Interviewer: The starting design is an 82-residue helical minibinder: DIVEEFRSLQRRLIRAVQNAGEDNPEELAEILAEMKELAEKIKERLRRAAEAGDDDDDDRELRDMYKYVQHLINTAEKLLSQ

Its target is a TlpA family protein disulfide reductase: MIKKMTLLTLLLGGLLNTPFSYAFEDAYGKALSWQGQWKVVNYWAEWCGPCRREIPAFNQLSAELDGQVMMVGVNFDSLTGQALIETMERLNIRFPVLDEPSKIKANLPQPVVLPTTYIVNPQGEPVKMLVGEQSRQDIQKALAAAQSAT

Backbone model:
């Protein structure tokens, strides 16, 4: 009795175990789900010239990939709230950027050098790290390769 | 050229950091010393630009590079102290 009922309950509990979903917020307070989508996560800072040069391409990718892949920014200086928003506006960043508490919860390795871009799978795991300035094509190639390896 | 020196030092630091678990304090110390020299070159170039009354996009790039180099110096110093 117990073993079979317990085993079935465990299997149903395992099957109904929602993916570990992190309730993350962007700079504007919008909730973001860390799991369930492929993500391109870009670490940046306002003082980082190569980071600033990437922004137009990342804005374009974010618009093109909407609903399929999430482009997500992370501020290296740990800016939050209004200071983060003002900086994003100065730089014309149009893709979502994690608020500082959400950055900590993302649990990605903090890069030493900027820019650094992670490809993150739907399970929330970083599967590729791209160090340095990346073109739109560089990101598309890395994303396609990571998706094919799944 | 200051830009090429910066890129070269950045690549060396990246490689040194990516060899985590294999400390190379001598290489990190060399990188740190060269970054400090580069920071002084940038600072001097910015001083001369200020004297000429020149404040354009190239000067902004140098100021941002100076901040970035100072960040990398601080990072290297922390790694060496561990």
């Amino acid at each position: 009795m117990i073993k079979k009922m317990t085993l079935l309950t465990l299997l149903l509990g395992g099957l109904l175990n929602t993916p570990f979903s992190y309730a993350f917020e962007d700079a504007y307070g919008k909730a973001l789900s860390w799991q369930g989508q492929w993500k391109v996560v870009n670490y940046w800072a306002e003082w980082c010239g190569p980071c600033r040069r990437e922004i137009p391409a990342f804005n374009q990718l974010s618009a093109e990939l909407d609903g399929q892949v999430m482009m997500v920014g992370v501020n290296f200086d740990s800016l939050t709230g209004q200071a983060l928003i003002e900086t994003m506006e100065r730089l014309n960043i149009r893709f979502p950027v994690l608020d500082e508490p959400s950055k900590i919860k993302a649990n990605l390795p903090q890069p030493v050098v900027l820019p650094t871009t992670y490809i993150v799978n739907p399970q929330g795991e970083p599967v590729k790290m791209l160090v340095g300035e990346q073109s739109r094509q560089d990101i598309q190639k890395a994303l396609a390769a990571a998706q094919s390896a799944t | 050229d200051i830009v090429e020196e910066f890129r070269s030092l950045q690549r060396r630091l990246i490689r040194a950091v990516q060899n985590a678990g294999e400390d190379n304090p001598e290489e990190l110390a060399e990188i740190l010393a060269e970054m400090k020299e580069l920071a002084e070159k940038i600072k001097e170039r910015l001083r001369r630009a200020a004297e000429a009354g020149d404040d354009d996009d190239d000067d902004r790039e140098l100021r941002d590079m100076y901040k970035y180099v100072q960040h990398l110096i601080n990072t290297a110093e922390k790694l060496l102290s561990q």

How does the binder sit?

Designer: It has no reliable placement on the target. Every structure and binding outcome here comes from computer prediction, not measurement. Each round compares a variant with the incumbent, the best design so far.

Interviewer: I'm deciding whether to order A29→E, in the binder's second helix. Does it bind better or worse?

Designer: Neither; predicted binding is about the same. The added glutamate finds no lasting partner on the target, and the starting design stays.

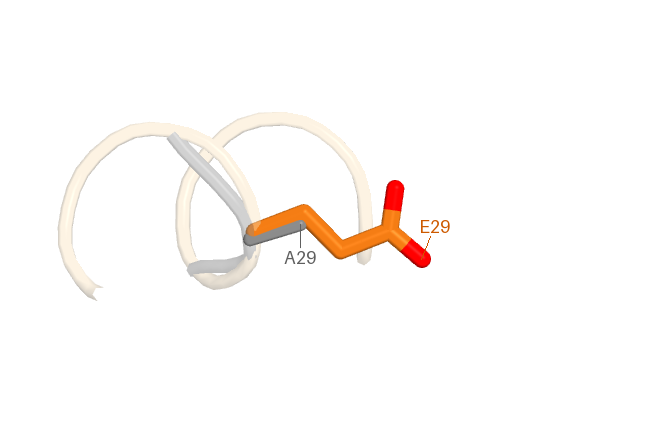
A29→E, old binder overlaid on the new pose, with the old side chain gray and the new orange; target residues, blue in close-ups, are too distant to appear. Dashes in these pictures mark polar contacts in a single prediction; a bond that most other predictions lack is treated as absent in the text.

Interviewer: Should Q18→F in helix 1, with E61→R, K67→Q and L72→F in helix 3, go into affinity maturation?

Designer: No; together they seem to undermine predicted binding. With added aromatics and rearranged charges, the placement remains uncertain, so contacts can't explain the drop.

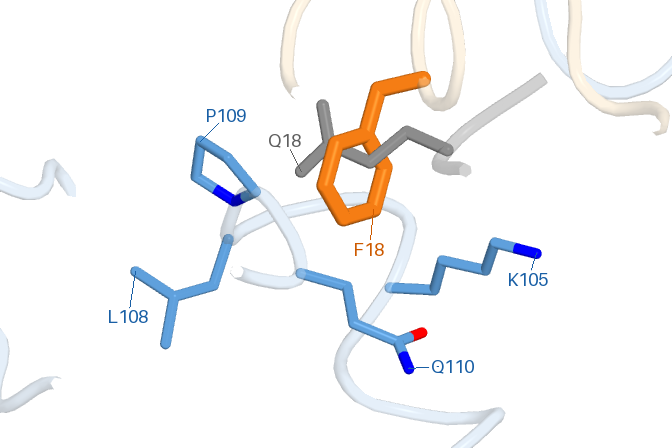
Q18→F, old binder overlaid on the new pose, near target K105, L108, P109 and Q110.

Interviewer: True or false: L13→Y and I14→M in helix 1, plus D64→Q and Y68→L in helix 3, strengthen binding.

Designer: False; modelled binding gets weaker. There is still no dependable interface to inspect, and no single swap can be blamed.

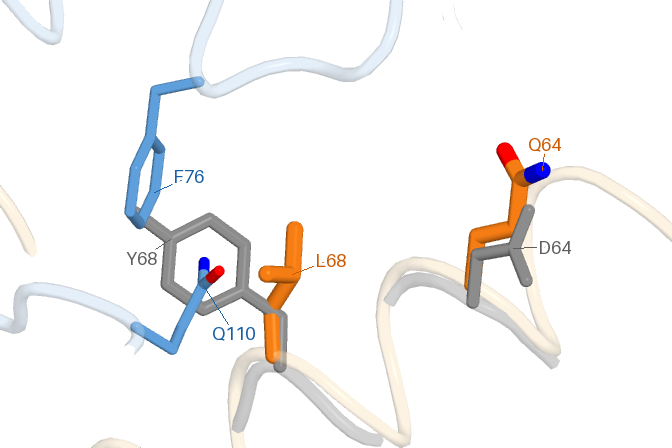
Y68→L and D64→Q, old binder overlaid on the new pose, with target F76 and Q110.

Interviewer: Is complex formation favoured or disfavoured by A49→K in helix 2, D54→E in a loop, and R60→H and S81→A in helix 3?

Designer: Neither; it is predicted to be about the same. None of the new side chains engages the target consistently, and none is kept.

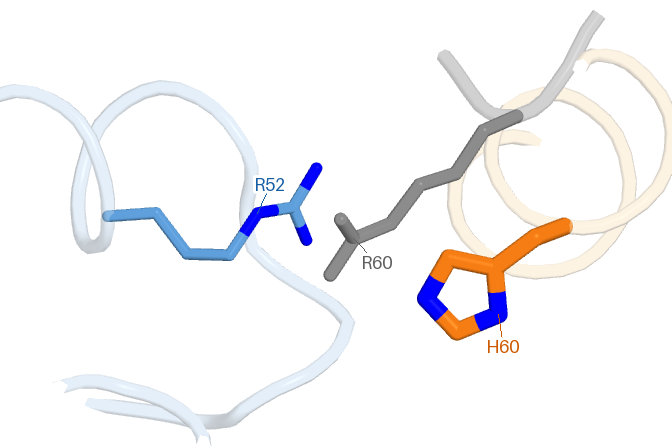
R60→H beside target R52.

Interviewer: If I order E77→R, in helix 3, should I expect better or worse binding?

Designer: Expect about the same. The charge reverses, but the arginine holds on to nothing on the target. The starting design remains the incumbent.

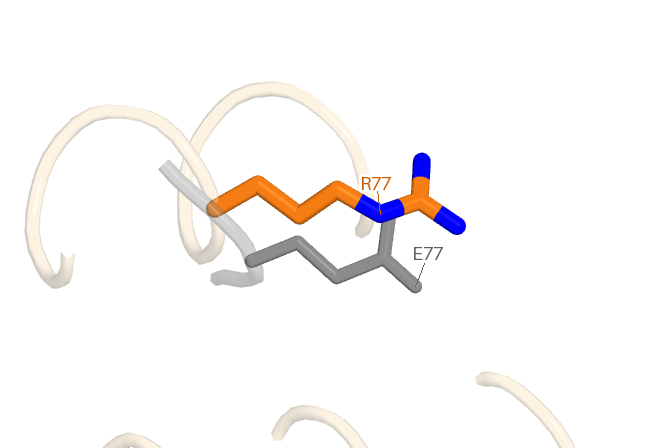
E77→R, with no target residue close enough to draw.

Interviewer: Should I14→F, in helix 1, go forward?

Designer: Yes; it seems to boost predicted binding and becomes the incumbent. The binder now has a defined placement, with F14 against target V113, V131 and G132. I infer that the broad, nonpolar ring helps it settle by covering these valines and the neighbouring glycine.

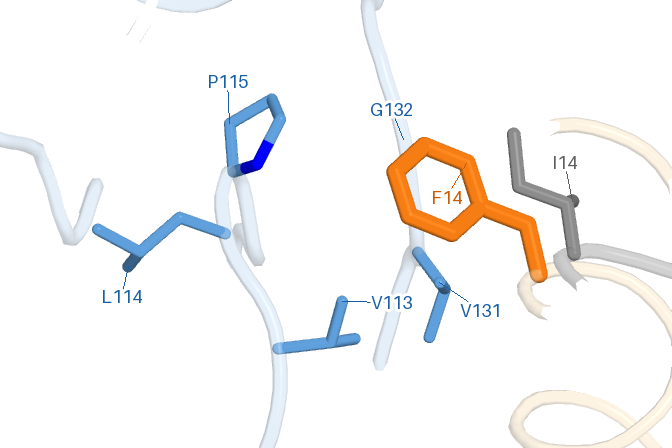
I14→F, old binder overlaid on the new pose, with target V113, L114, P115, V131 and G132.

Interviewer: True or false: T75→S, in helix 3, strengthens binding.

Designer: True; computed binding improves, and the swap is kept. Threonine and serine both touch target V112 and hydrogen-bond to its backbone, while binder V17 loses its contact with V112. That doesn't explain the gain, though shedding threonine's methyl group may ease a tight fit.

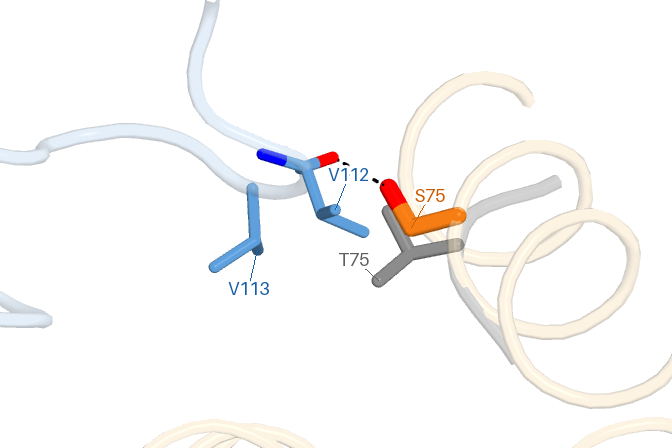
T75→S beside target V112 and V113.

Interviewer: Is complex formation favoured or disfavoured by S75→M?

Designer: Strongly disfavoured in the prediction, so serine stays. Methionine touches target V112 and V113 but gives up the backbone hydrogen bond. Binder V17 also loses target V113 and V131, and binder Q18 loses its bond to target M129. The longer side chain probably disturbs how both helices sit.

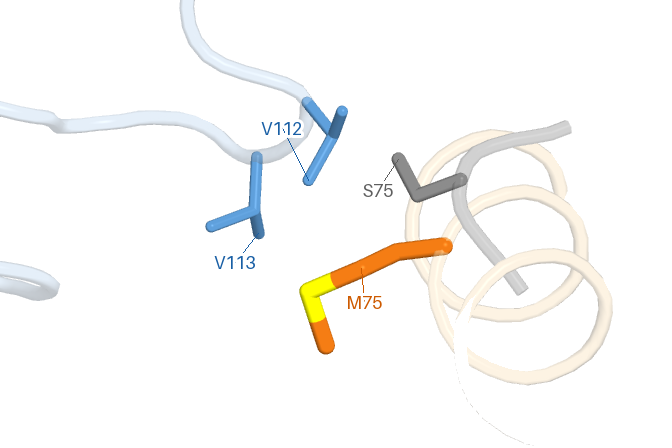
S75→M beside target V112 and V113.

Interviewer: I'm considering ordering Y68→H, in helix 3. Better or worse than the incumbent?

Designer: Far worse; predicted binding drops sharply. Tyrosine lies against target W47, C48, P50 and L114 and hydrogen-bonds to the L114 backbone. Histidine keeps only W47 and C48, apparently too short to bridge the two target loops.

Elsewhere, binder V17 trades target V113 and V131 for V112, binder Q18 loses its bond to target V131, and binder R60 approaches the similarly charged target R52. Tyrosine stays.

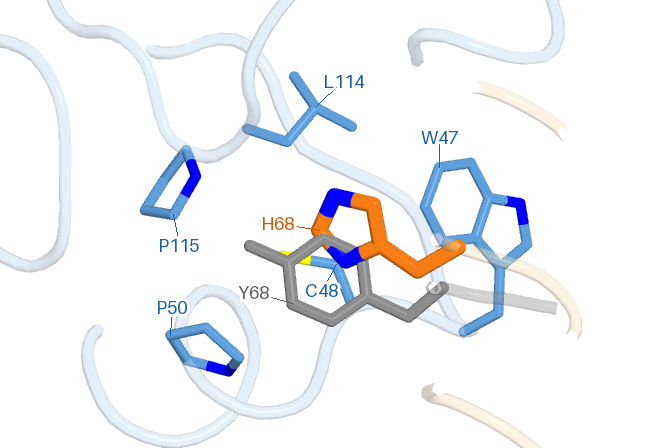
Y68→H with target W47, C48, P50, L114 and P115.

Interviewer: Should Q10→W in helix 1 and L79→Y in helix 3 go into affinity maturation?

Designer: No; they seem to undermine modelled binding badly. In the incumbent, Q10 only grazes target P50, and L79 rests on target V112. With both enlarged, the binder loses its defined placement. Crowding is plausible, but either swap could be responsible.

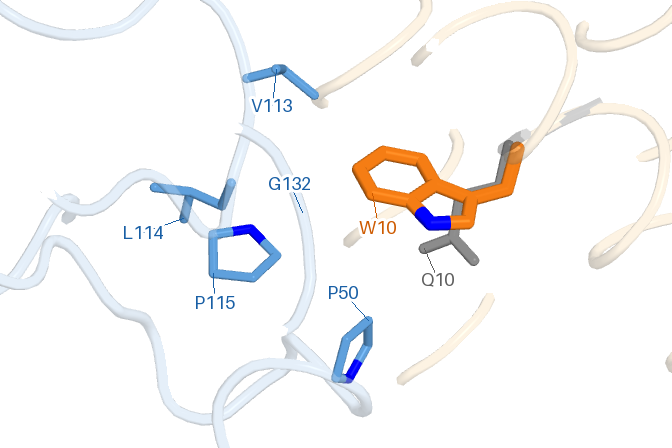
Q10→W, variant overlaid on the earlier pose, with target P50, V113, L114, P115 and G132.

Interviewer: True or false: F14→Y, D64→E, L72→D and S75→A together strengthen binding.

Designer: False; predicted binding gets much weaker, and the placement becomes unreliable. Beforehand, F14 covers the target's valine patch, D64 touches target W47 and forms a salt bridge with R52, L72 brushes target V113, and S75 bonds to target V112. Alanine removes a bonding hydroxyl, while tyrosine and aspartate bring polar groups toward nonpolar surface. Any of these might hurt; none is isolated.

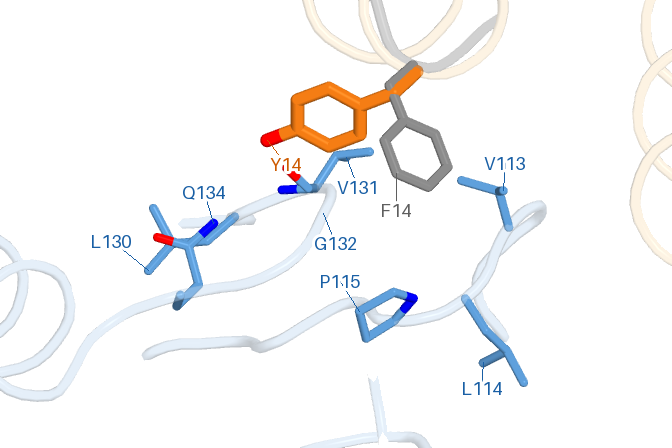
F14→Y, variant overlaid on the earlier pose, with target residues including V113, V131 and G132.

Interviewer: Does Q18→E, in helix 1, favour or disfavour complex formation?

Designer: Neither, by the prediction, so it isn't kept. Glutamine hydrogen-bonds to the backbone of target M129 and V131. Glutamate, which cannot donate as an amide does, loses those bonds but still leans on V131. The bonds appear to contribute little overall.

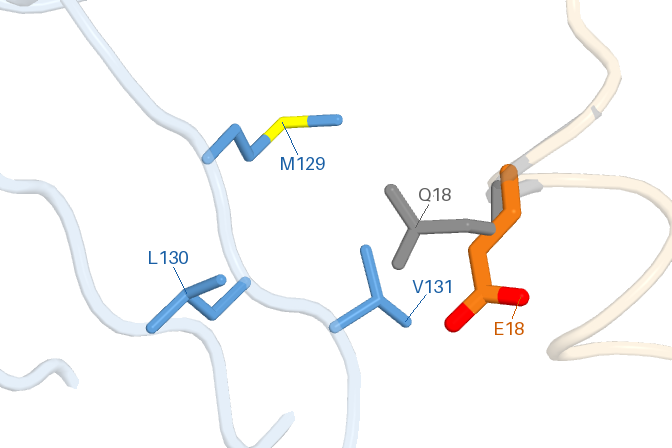
Q18→E with target M129, L130 and V131.

Interviewer: Would the neighbouring V17→L variant bind better or worse, if I ordered it?

Designer: Neither; computed binding is about the same, and valine stays. Both side chains meet target V113 and V131. Binder S75 gains contact with V113, while binder Q18 loses its bond to target M129 and its packing against V131. The extra bulk seems tolerated without benefit.

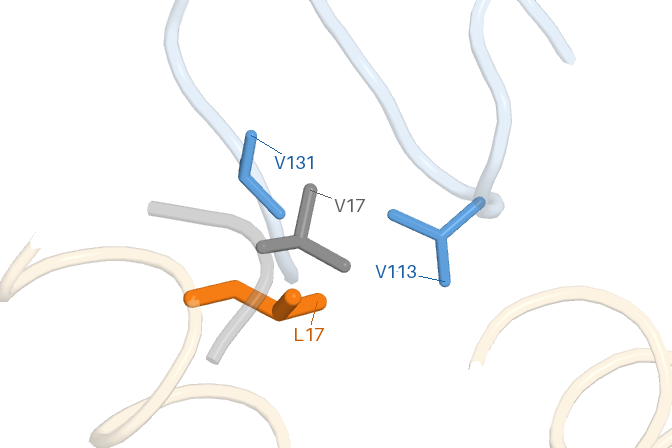
V17→L with target V113 and V131.

Interviewer: Should Q18→K go into affinity maturation?

Designer: Optional; predicted binding seems unaffected, and the incumbent stands. Like glutamate, lysine stays against target V131 but loses the backbone bonds. Since opposite charges fare alike, charge probably matters little here.

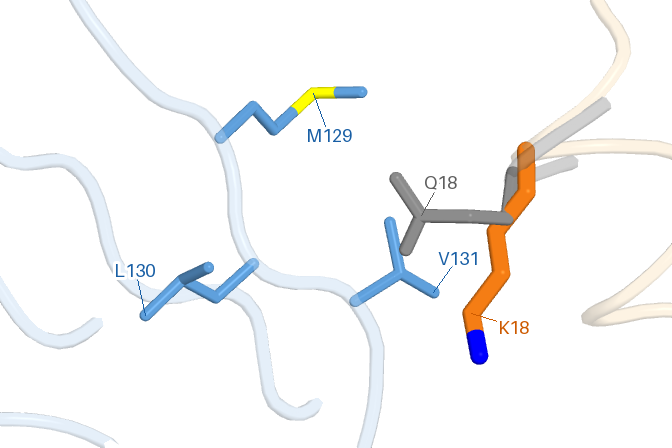
Q18→K with target M129, L130 and V131.

Interviewer: True or false: D64→L, Y68→W, H71→Y and L79→V, all in helix 3, strengthen binding.

Designer: False; modelled binding is far weaker, with no trustworthy placement. The incumbent's H71 nestles among target W47, F76, V113 and L114 and, like binder Y68, hydrogen-bonds to the L114 backbone. Larger rings may not fit that geometry. But the round also removes the charge paired with target R52 and shortens a side chain touching target V112, so the cause is unresolved.

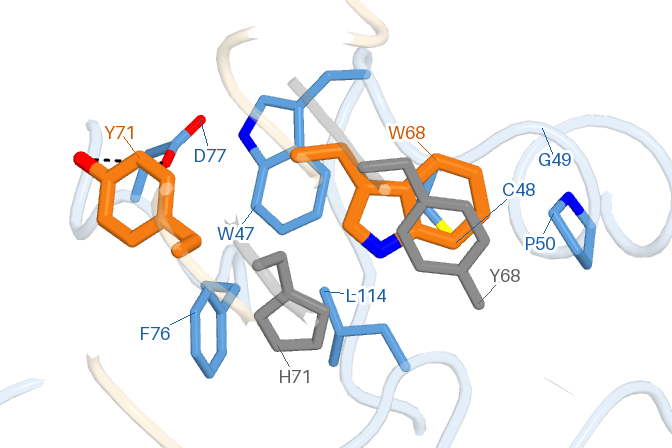
H71→Y and Y68→W with target residues including W47, P50, F76 and L114.

Interviewer: Is complex formation favoured or disfavoured by D64→S alone?

Designer: Neither; it is predicted to be essentially unaffected, so the swap isn't kept. Serine still touches target W47 but loses the salt bridge to R52, and binder R7 comes near the similarly charged target R53. That suggests the salt bridge is dispensable.

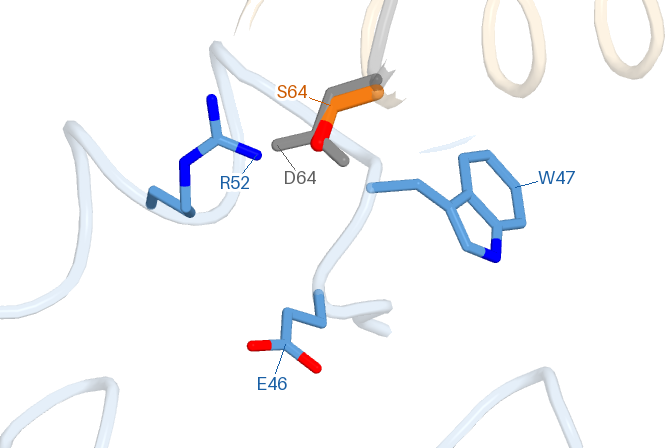
D64→S with target E46, W47 and R52.

Interviewer: I'm weighing an order for D64→F with K78→I, both in helix 3. Better or worse?

Designer: Better; predicted binding improves, making this the incumbent. F64 gives up the salt bridge and spreads across target E46, W47 and R52. I78 reaches target V112, where lysine had no consistent contact. Both plausibly bury more nonpolar surface, but I can't divide the credit.

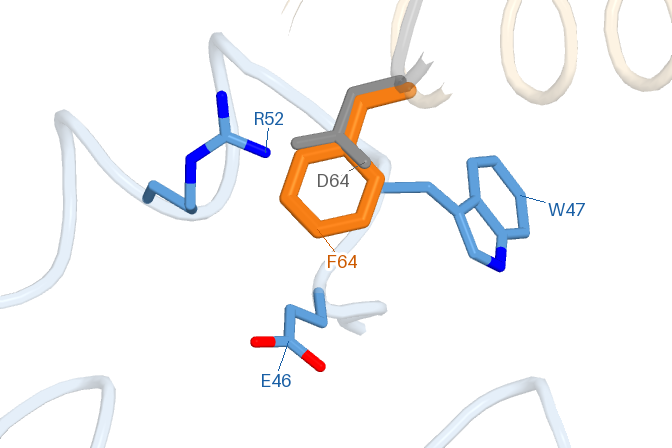
D64→F with target E46, W47 and R52.

Interviewer: Should N74→R, also in helix 3, go forward?

Designer: Optional; computed binding seems unaffected. Despite lying between interface positions, neither side chain keeps hold of the target, and asparagine stays.

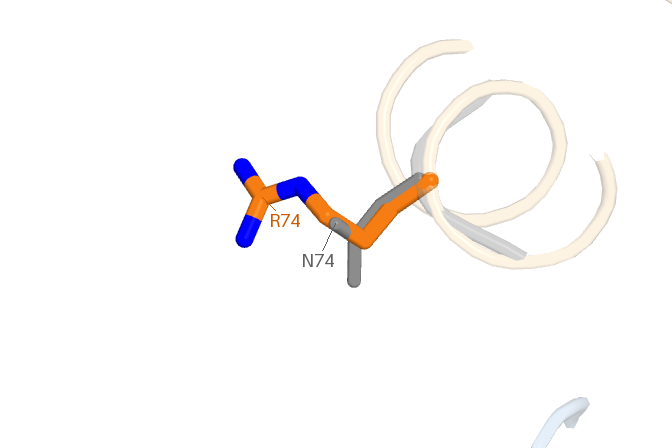
N74→R, with no target residue close enough to draw.

Interviewer: True or false: F14→V in helix 1, with E26→A, M35→L and K41→R in helix 2, strengthens binding.

Designer: True; predicted binding improves, and all four are kept. V14 retains target V131 but loses V113 and G132, while the helix 2 positions make no lasting target contact before or after. The contacts don't explain the gain. Alanine and leucine might stabilise their helix, but no swap is isolated. In this setting, the ring at position 14 appears unnecessary.

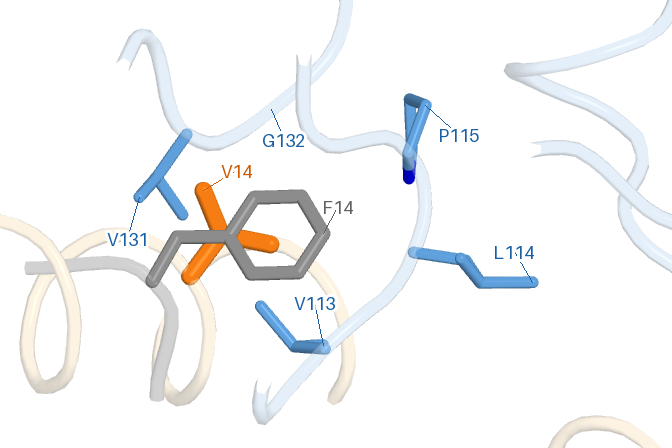
F14→V with target V113, L114, P115, V131 and G132.

Interviewer: Which design comes out best overall?

Designer: That one, predicted to bind far better than the start, with a confidently modelled interface: DIVEEFRSLQRRLVRAVQNAGEDNPAELAEILAELKELAERIKERLRRAAEAGDDDDDDRELRFMYKYVQHLINSAEILLSQ

Relative to the start, it carries I14→V by way of phenylalanine, E26→A, M35→L, K41→R, D64→F, T75→S and K78→I.

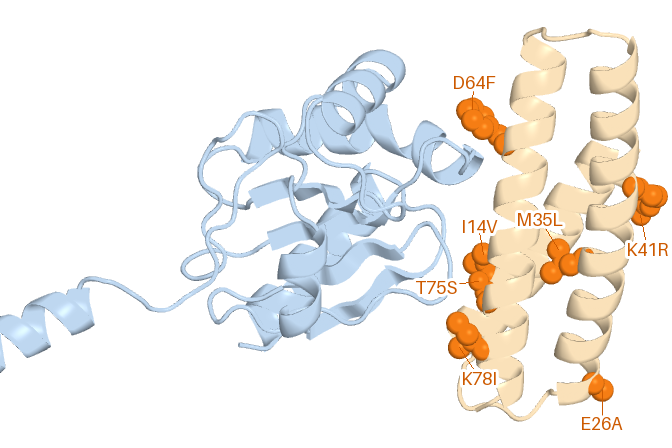
The final complex, target pale blue and binder pale orange, with side chains that differ from the start as orange spheres.

Interviewer: So what does this target want from a binder?

Designer: The predictions favour helix 3 lying across the target's loops, combining nonpolar contact with hydrogen bonds to backbone. Binder Y68 and H71 both meet target W47 and bond to L114. Position 75 favours a small hydroxyl side chain bonding to target V112, with the aliphatic I78 and L79 against that same valine. Binder F64 and K67 add contact with target W47, and binder E61 pairs with target R52.

On helix 1, they favour nonpolar residues at 14 and 17 facing the target's V113 and V131 patch. Phenylalanine at 14 helps early, though valine serves in the final combination, and position 18 tolerates either charge.

They argue against shortening Y68 to histidine or lengthening S75 to methionine. Larger rings at 10, 68, 71 and 79, or an acid at 72, are suspect, though only from combined swaps. Single charge changes away from the interface bring no predicted benefit.